User: The target is holo-[acyl-carrier-protein] synthase from an unclassified Candidatus Omnitrophota organism.

Target sequence: MKILQGIDLVKISRMEAAIKRGGKRFLERVFSKAERKYCSGKRMMFEHYAARFAAKEALIKATGIRLKKGQRLAEIEVRHEKTGKPFLSLTTAMRRAARLDARDRVELSIAHEREYAIANVVIVKPR

Starting nanobody, numbered sequentially along the chain: QVQLQESGGGLVQAGGSLRLSCAASGSSNVIYRWDWDRQAPGKQRELVATIRLLVSPEYADSVKGRFTISRDNAKNTVYLQMNSLKPEDTAVYYCNALDIFPEGEPEEYWGQGTQVTVSS

In silico complex, binder last:
């Protein structure tokens, strides 16, 4: 059994500035359509964008993946269960690049408070 | 047609410092990730430092505390400040950039490398 872990902290004002500078192109490259629809419908939209960005980066830290030509952050998607619990959904290509197979468990936790959003990713590899 | 150009390598005595630079020309896009890799003769290339947009820098254990990666987005330039250099830091240093904002698919660029030699 092997345990991988990644944590990332994002200052919400820096996320806001990045979105304002990069506009639609930044949003489309970094966030899936579903993520953009979810976040843009929130009163505190930049907190939610920052949290999703932190989650993607926490996964990158946990797996050690170096994104390559043709790979996008939007392929690491934060979704929600009906209970509201967030989880990570990766494209097949991104799972392969991250060396994650069907037996691996990927767990996500997110929090945000006024200035910061934080995400933690824990991966349990049975072998 | 983005091109990366490293500079700042050279010969330095152990304990000394060097600052490497890598500038991207031919694009006004903001680079998502800058990496510095190095390769010593007969060794595999290894990641030395990485800086991603909105993320704190990360370092290989062998250089942590001695090397600092930084970026200037206005100049599309990344830097590697190397302090307390050791002979084992001798290598060709390469910069790498991932631009995930091009019109098409994300683009990855590599520099040709700059030699760093640390004498004892």
């Amino acid at each position: 059994m092997k345990i991988l872990q990644g944590i990332d902290l994002v200052k919400i004002s820096r996320m806001e500035a990045a979105i304002k500078r990069g506009g639609k192109r930044f949003l489309e490259r970094v966030f899936s359509k579903a993520e953009r629809k979810y976040c843009s419908g929130k009163r505190m939209m930049f907190e939610h964008y920052a949290a999703r960005f932190a989650a993607k980066e926490a996964l990158i830290k946990a797996t050690g993946i170096r994104l390559k030509k043709g790979q996008r952050l939007a392929e690491i998607e934060v979704r929600h269960e009906k209970t509201g619990k967030p989880f990570l959904s990766l494209t097949t290509a991104m799972r392969r690049a991250a060396r994650l197979d069907a037996r691996d468990r990927v767990e996500l936790s997110i929090a945000h408070e006024r200035e910061y959003a934080i995400a933690n990713v824990v991966i349990v590899k049975p072998r | 047609q983005v091109q990366l150009q490293e500079s700042g390598g050279g010969l330095v005595q152990a304990g000394g410092s060097l600052r490497l630079s890598c500038a991207a020309s031919g694009s006004s896009n903001v680079i998502y990730r800058w990496d510095w890799d190095r390769q010593a003769p007969g060794k595999q290339r290894e990641l030395v430092a990485t800086i991603r947009l909105l993320v704190s820098p990360e370092y290989a254990d062998s250089v942590k505390g001695r090397f600092t990666i930084s970026r200037d987005n206005a100049k599309n330039t990344v830097y590697l400040q190397m302090n307390s250099l050791k002979p084992e830091d001798t290598a060709v240093y390469y910069c790498n950039a991932l631009d995930i904002f091009p019109e098409g698919e994300p683009e990855e660029y590599w520099g040709q490398g700059t030699q760093v030699t640390v004498s004892s």

All structures and outcomes here are computational predictions, not laboratory measurements.

How does the nanobody fare with Tyr32Ala in CDR1 and Glu107Gln in CDR3?

Advisor: This variant comes out far behind the starting design in the prediction, with no reliable placement on the target. The binder's Tyr32 hydrogen-bonds to target Glu57 and rests against target Leu73, while its Glu107 only grazes target Lys69. Alanine lacks both ring and hydroxyl, making it the likelier cause, though the mutations are not separated.

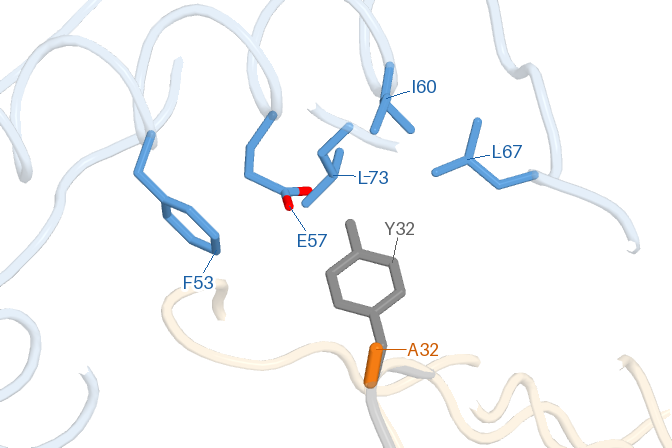
Tyr32Ala overlaid on the earlier pose near target Glu57 and Leu73, with the old side chain gray, the new one orange and target residues blue. Each close-up shows one of several predicted models, with close polar atoms joined by dashes; the text follows the consensus of the predictions, so the two can differ.

User: What about Arg52Tyr in CDR2 with Glu107Tyr?

Advisor: The pair comes out far behind in the prediction. The binder's Arg52 forms a salt bridge with target Glu57, which a neutral tyrosine cannot reproduce. That plausibly matters more than the change at the marginal position 107, but the modelled complex is too uncertain to show what either tyrosine does.

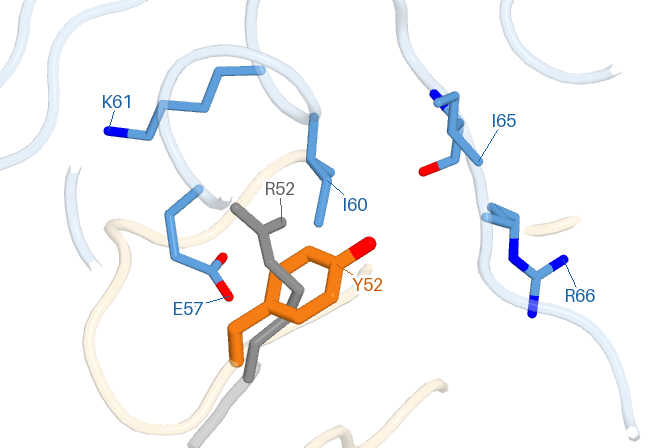
Arg52Tyr beside target Glu57, Ile60 and Lys61.

User: And Tyr32Arg together with Leu53Thr in CDR2?

Advisor: In the prediction it comes out far behind, without a dependable binding arrangement. Arginine could in principle pair with target Glu57, but it gives up the aromatic ring beside target Leu73. Threonine puts a shorter, polar side chain where the binder's Leu53 brushes target Phe26 and Phe53. Either could contribute.

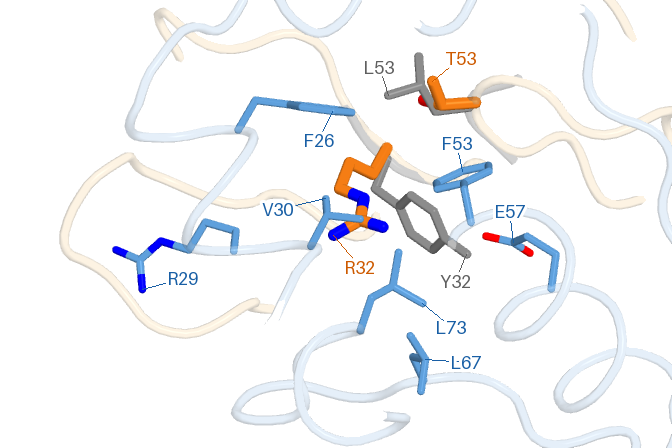
Tyr32Arg and Leu53Thr overlaid on the earlier pose, among target Phe26, Phe53, Glu57 and Leu73.

User: What happens with Arg52Val and, in CDR3, Phe101His?

Advisor: This variant also comes out far behind, and its predicted position is unclear. Valine cannot keep the salt bridge to target Glu57. Histidine is smaller and more polar than the binder's Phe101, which lies against target Phe26 and Arg29. With two contact sites changed together, the loss cannot be assigned to one.

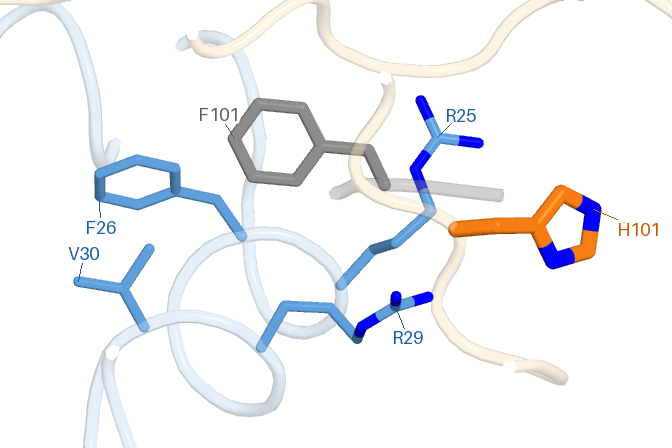
Phe101His with target Arg25, Phe26 and Arg29.

User: How do Arg33Val in CDR1 and Pro106Arg in CDR3 do?

Advisor: They come out far behind in the prediction, with no trustworthy complex. The binder's Arg33 sits near the like-charged target Arg66, but it also hydrogen-bonds to the backbone of target Leu67, so valine may sacrifice a bond while relieving repulsion. Replacing Pro106, which nestles against target Gly70 and Arg72, may loosen the loop and brings positive charge to an already positive patch.

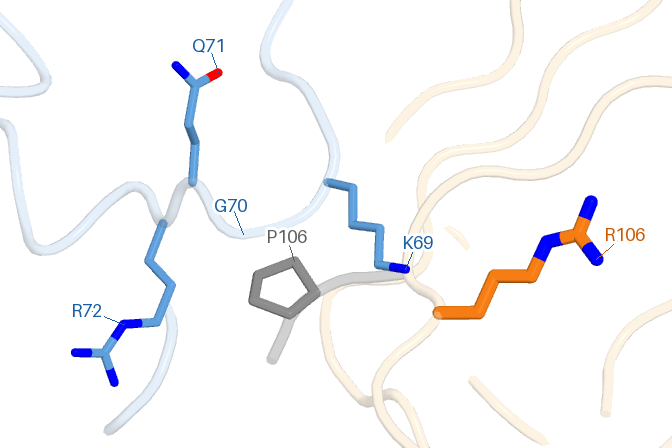
Pro106Arg overlaid on the earlier pose, beside target Lys69, Gly70, Gln71 and Arg72.

User: What about Glu103Ala and Gly104Leu, neighbours in CDR3?

Advisor: That variant comes out behind in the prediction. The binder's Ala103 keeps the backbone hydrogen bond to target Arg29, but Leu104 loses the one glycine makes and only skims target Arg29 and Arg72. The binder's Pro102 also loses its backbone bond to target Arg25. Glycine may permit a turn that leucine handles poorly, although its effect is not isolated.

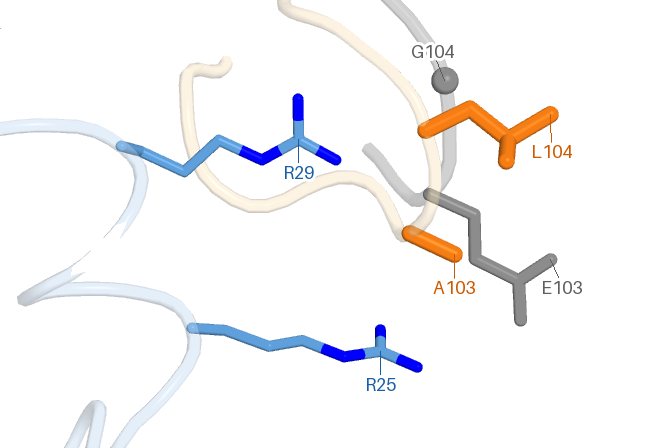
Glu103Ala and Gly104Leu near target Arg25 and Arg29.

User: What does Val30Pro in CDR1 do?

Advisor: It comes out about level in the prediction and is not carried forward. The binder's Val30 has only a glancing contact with target Arg21, and proline makes no lasting contact, so little seems to be gained or lost.

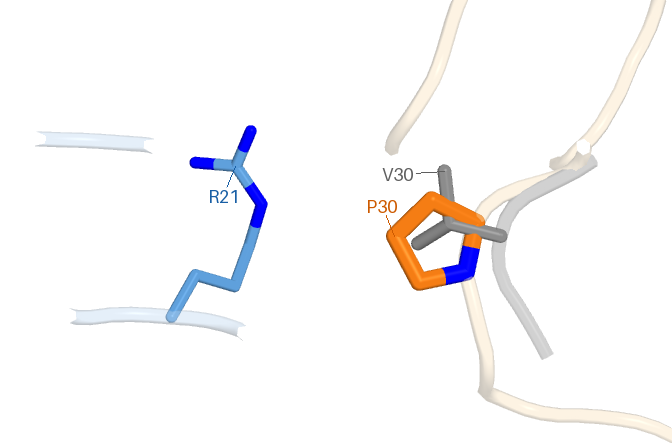
Val30Pro next to target Arg21.

User: And Leu54Glu in CDR2?

Advisor: This single mutation comes out far behind in the prediction. The binder's Leu54 fits against target Arg14, Met15, Ala18 and Phe53, a largely hydrophobic patch. The variant cannot be placed reliably, but burying a carboxylate there probably costs more than any attraction to that arginine repays.

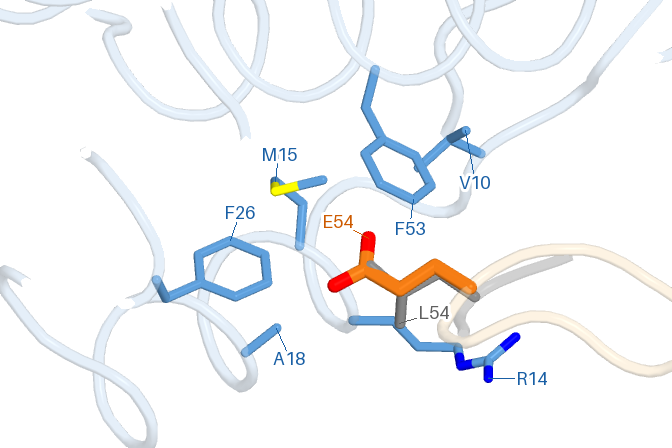
Leu54Glu overlaid on the earlier pose, among target Arg14, Met15, Ala18 and Phe53.

User: How about Asn29Asp and Arg33Ile, both in CDR1?

Advisor: Together they come out far behind, with the predicted docking unresolved. The binder's Asn29 scarcely reaches target Arg25, whereas isoleucine at 33 has no side-chain donor for the backbone of target Leu67. Both variants lacking Arg33 fare badly, which suggests that bond matters, though each carries a second mutation.

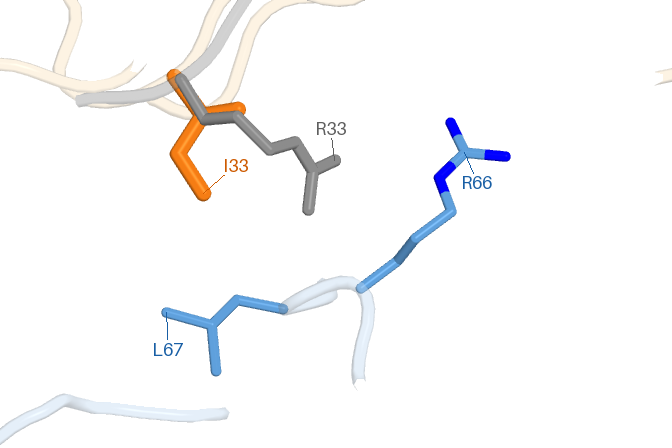
Arg33Ile beside target Arg66 and Leu67.

User: What comes of Tyr32Phe with Asp35Ser, also in CDR1?

Advisor: The variant comes out far behind in the prediction and has no convincing placement. Phenylalanine keeps the ring but drops the hydroxyl that bonds to target Glu57. Serine removes the charge behind Asp35's salt bridge with target Arg66. These modest changes in shape thus delete polar interactions at separate sites, and either may be important.

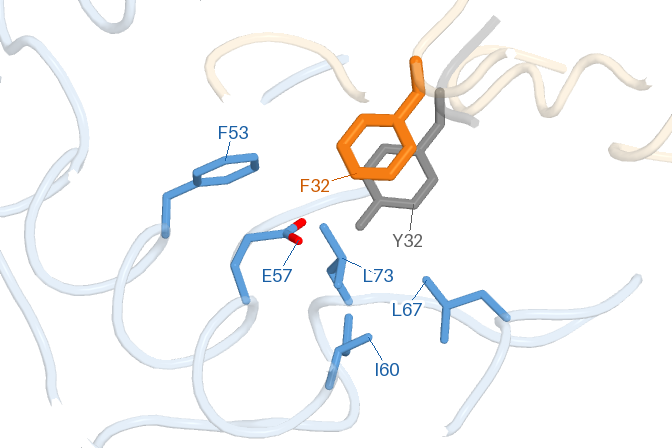
Tyr32Phe with target Glu57, Ile60 and Leu73.

User: What about Asn96Gln in CDR3?

Advisor: It comes out far behind in the prediction. The binder's Asn96 lightly touches target Arg66, glutamine holds no consistent contact, and the binder's Glu107 even gains a salt bridge with target Lys69. The contacts do not explain so large a drop.

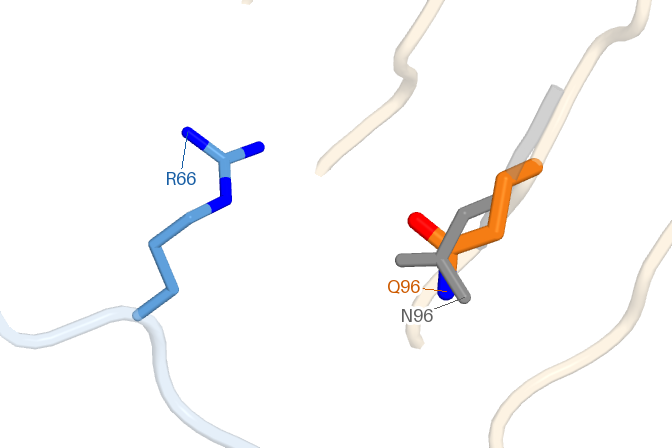
Asn96Gln near target Arg66.

User: How does Pro102Thr in CDR3 fare?

Advisor: This one comes out ahead in the prediction and replaces the starting design as the running best. The binder's Thr102 keeps the backbone hydrogen bond to target Arg29 but loses the one to target Arg25, which now forms a salt bridge with the binder's Glu103. Removing proline's constraint may let the loop turn that acid toward the arginine.

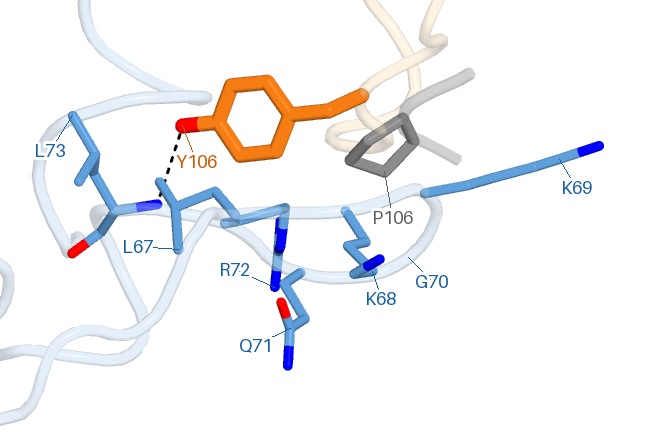
Pro106Tyr beside target Gly70, Gln71 and Arg72.

User: Going back to the starting design, what about Leu54Tyr with Pro106Tyr, the variant that precedes Pro102Thr?

Advisor: Against the starting design, it comes out far behind in the prediction, with no dependable complex. Tyrosine may be too bulky for leucine's place by target Met15 and Phe53, or may disturb the loop beside target Gly70 and Arg72. Neither mutation is kept, and only Pro102Thr carries forward.

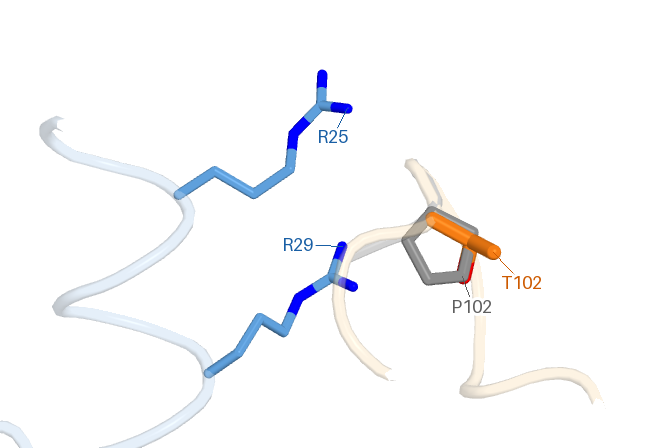
Pro102Thr with target Arg25 and Arg29.

User: What happens on adding Ser28Thr in CDR1 and Ile100Gln in CDR3?

Advisor: The pair comes out ahead in the prediction, and both join the running best. Binder position 28 makes no persistent contact either way. Position 100 keeps its backbone bond to target Arg29, while glutamine trades isoleucine's hydrophobic contact with target Leu73 for hydrogen bonds to the backbone of target Gln71 and Leu73. An amide suits exposed backbone, so this is the likelier source of the gain, though it is not tested alone.

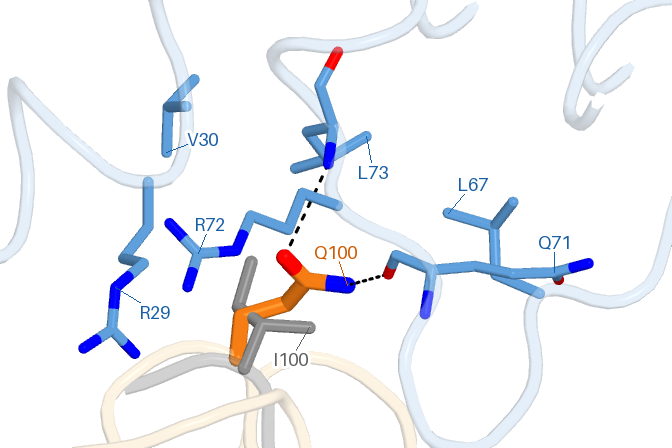
Ile100Gln among target Arg29, Gln71 and Leu73.

User: And Pro106Tyr alone on that design?

Advisor: In the prediction it comes out far behind the running best. Tyrosine keeps the backbone bond to target Gly70, adds one to target Gln71 and reaches target Leu67. However, the binder's Gln100 loses its bonds to target Gln71 and Leu73, and its Phe101 loses the backbone bond to target Arg25. The larger ring seems to gain local contacts by displacing other parts of the loop.

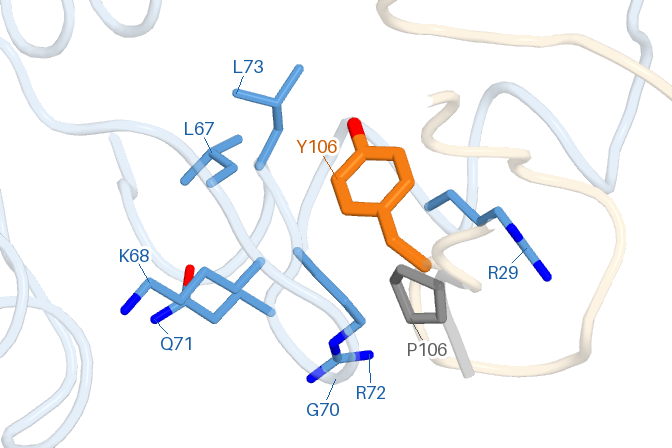
Pro106Tyr with target Leu67, Gly70, Gln71 and Arg72.

User: What about Val30Glu with Phe101Asn?

Advisor: This variant comes out ahead in the prediction and becomes the running best. The binder's Glu30 forms a salt bridge with target Arg21, where valine has no stable contact. Asn101 gives up phenylalanine's contacts with target Arg29 and Val30, stays against target Phe26, and hydrogen-bonds to the backbone of target Gly22 and Phe26. The binder's Arg52 and Leu53 also gain packing, while its Glu103 loses a backbone bond to target Arg29. Either mutation, or both, could account for the gain.

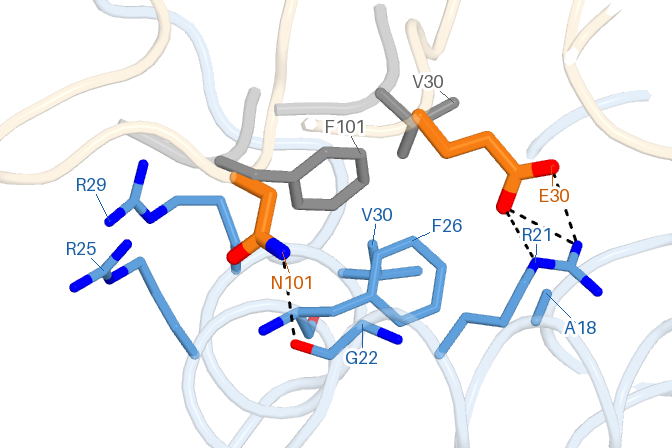
Phe101Asn and Val30Glu near target Arg21, Gly22, Arg25 and Phe26.

User: How do Leu53Tyr and Glu58Ser in CDR2 fare?

Advisor: They come out far behind the running best in the prediction. Tyr53 retains leucine's contact with target Phe26 and adds target Ala18, but Ser58 loses glutamate's contact with target Lys61. The binder's Leu54 also loses touch with target Val10 and Ala18, and its Val55 with target Asp8. The bulky ring may push CDR2 out of place, or serine may leave it less supported.

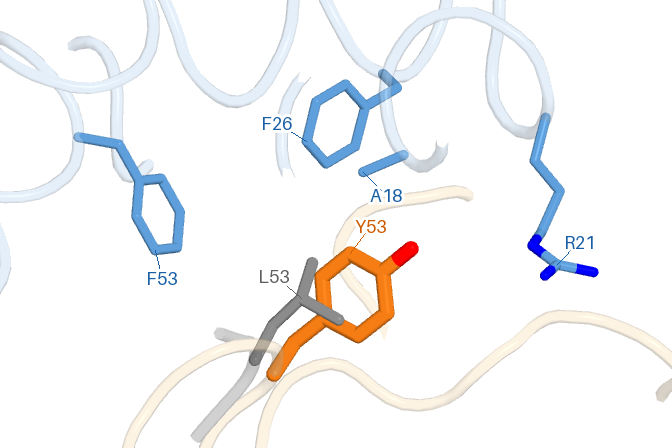
Leu53Tyr among target Ala18, Arg21, Phe26 and Phe53.

User: Which design is best overall, and what does this target want from a binder?

Advisor: The best carries Ser28Thr, Val30Glu, Ile100Gln, Phe101Asn and Pro102Thr. It comes out far ahead of the start in the prediction, with a confidently modelled interface.

Its sequence: QVQLQESGGGLVQAGGSLRLSCAASGSTNEIYRWDWDRQAPGKQRELVATIRLLVSPEYADSVKGRFTISRDNAKNTVYLQMNSLKPEDTAVYYCNALDQNTEGEPEEYWGQGTQVTVSS

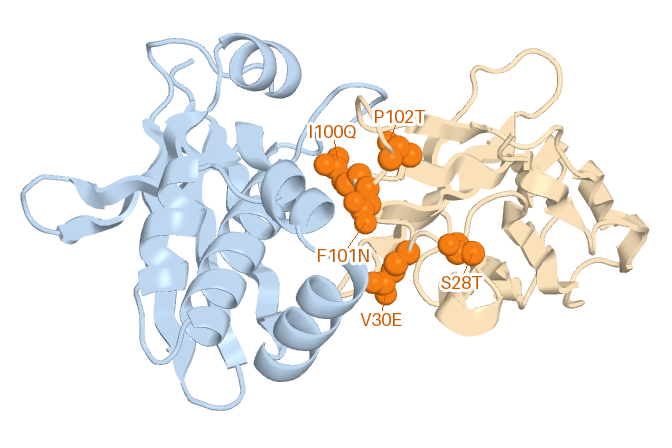
The whole final complex, with the target pale blue, the binder pale orange and side chains that differ from the start as orange spheres.

The predictions favor acidic binder residues facing the target's many basic ones: Glu30 with target Arg21, Asp35 and Asp37 with target Arg66, Glu105 with target Arg72, and Glu107 with target Lys69. They also favor keeping the binder's Tyr32 and Arg52 on target Glu57, its Arg33 bonded to the backbone of target Leu67, and its hydrophobic Leu54 against target Met15 and Phe53.

In CDR3, the favored design has amides at 100 and 101 that bond to target backbone, threonine at 102, glycine at 104 and proline at 106. The clearest things to avoid, each predicted from a single mutation, are glutamate at 54, tyrosine at 106 and glutamine at 96. Paired mutations also argue, less directly, against replacing the binder's Tyr32, Arg33, Arg52 or Leu53.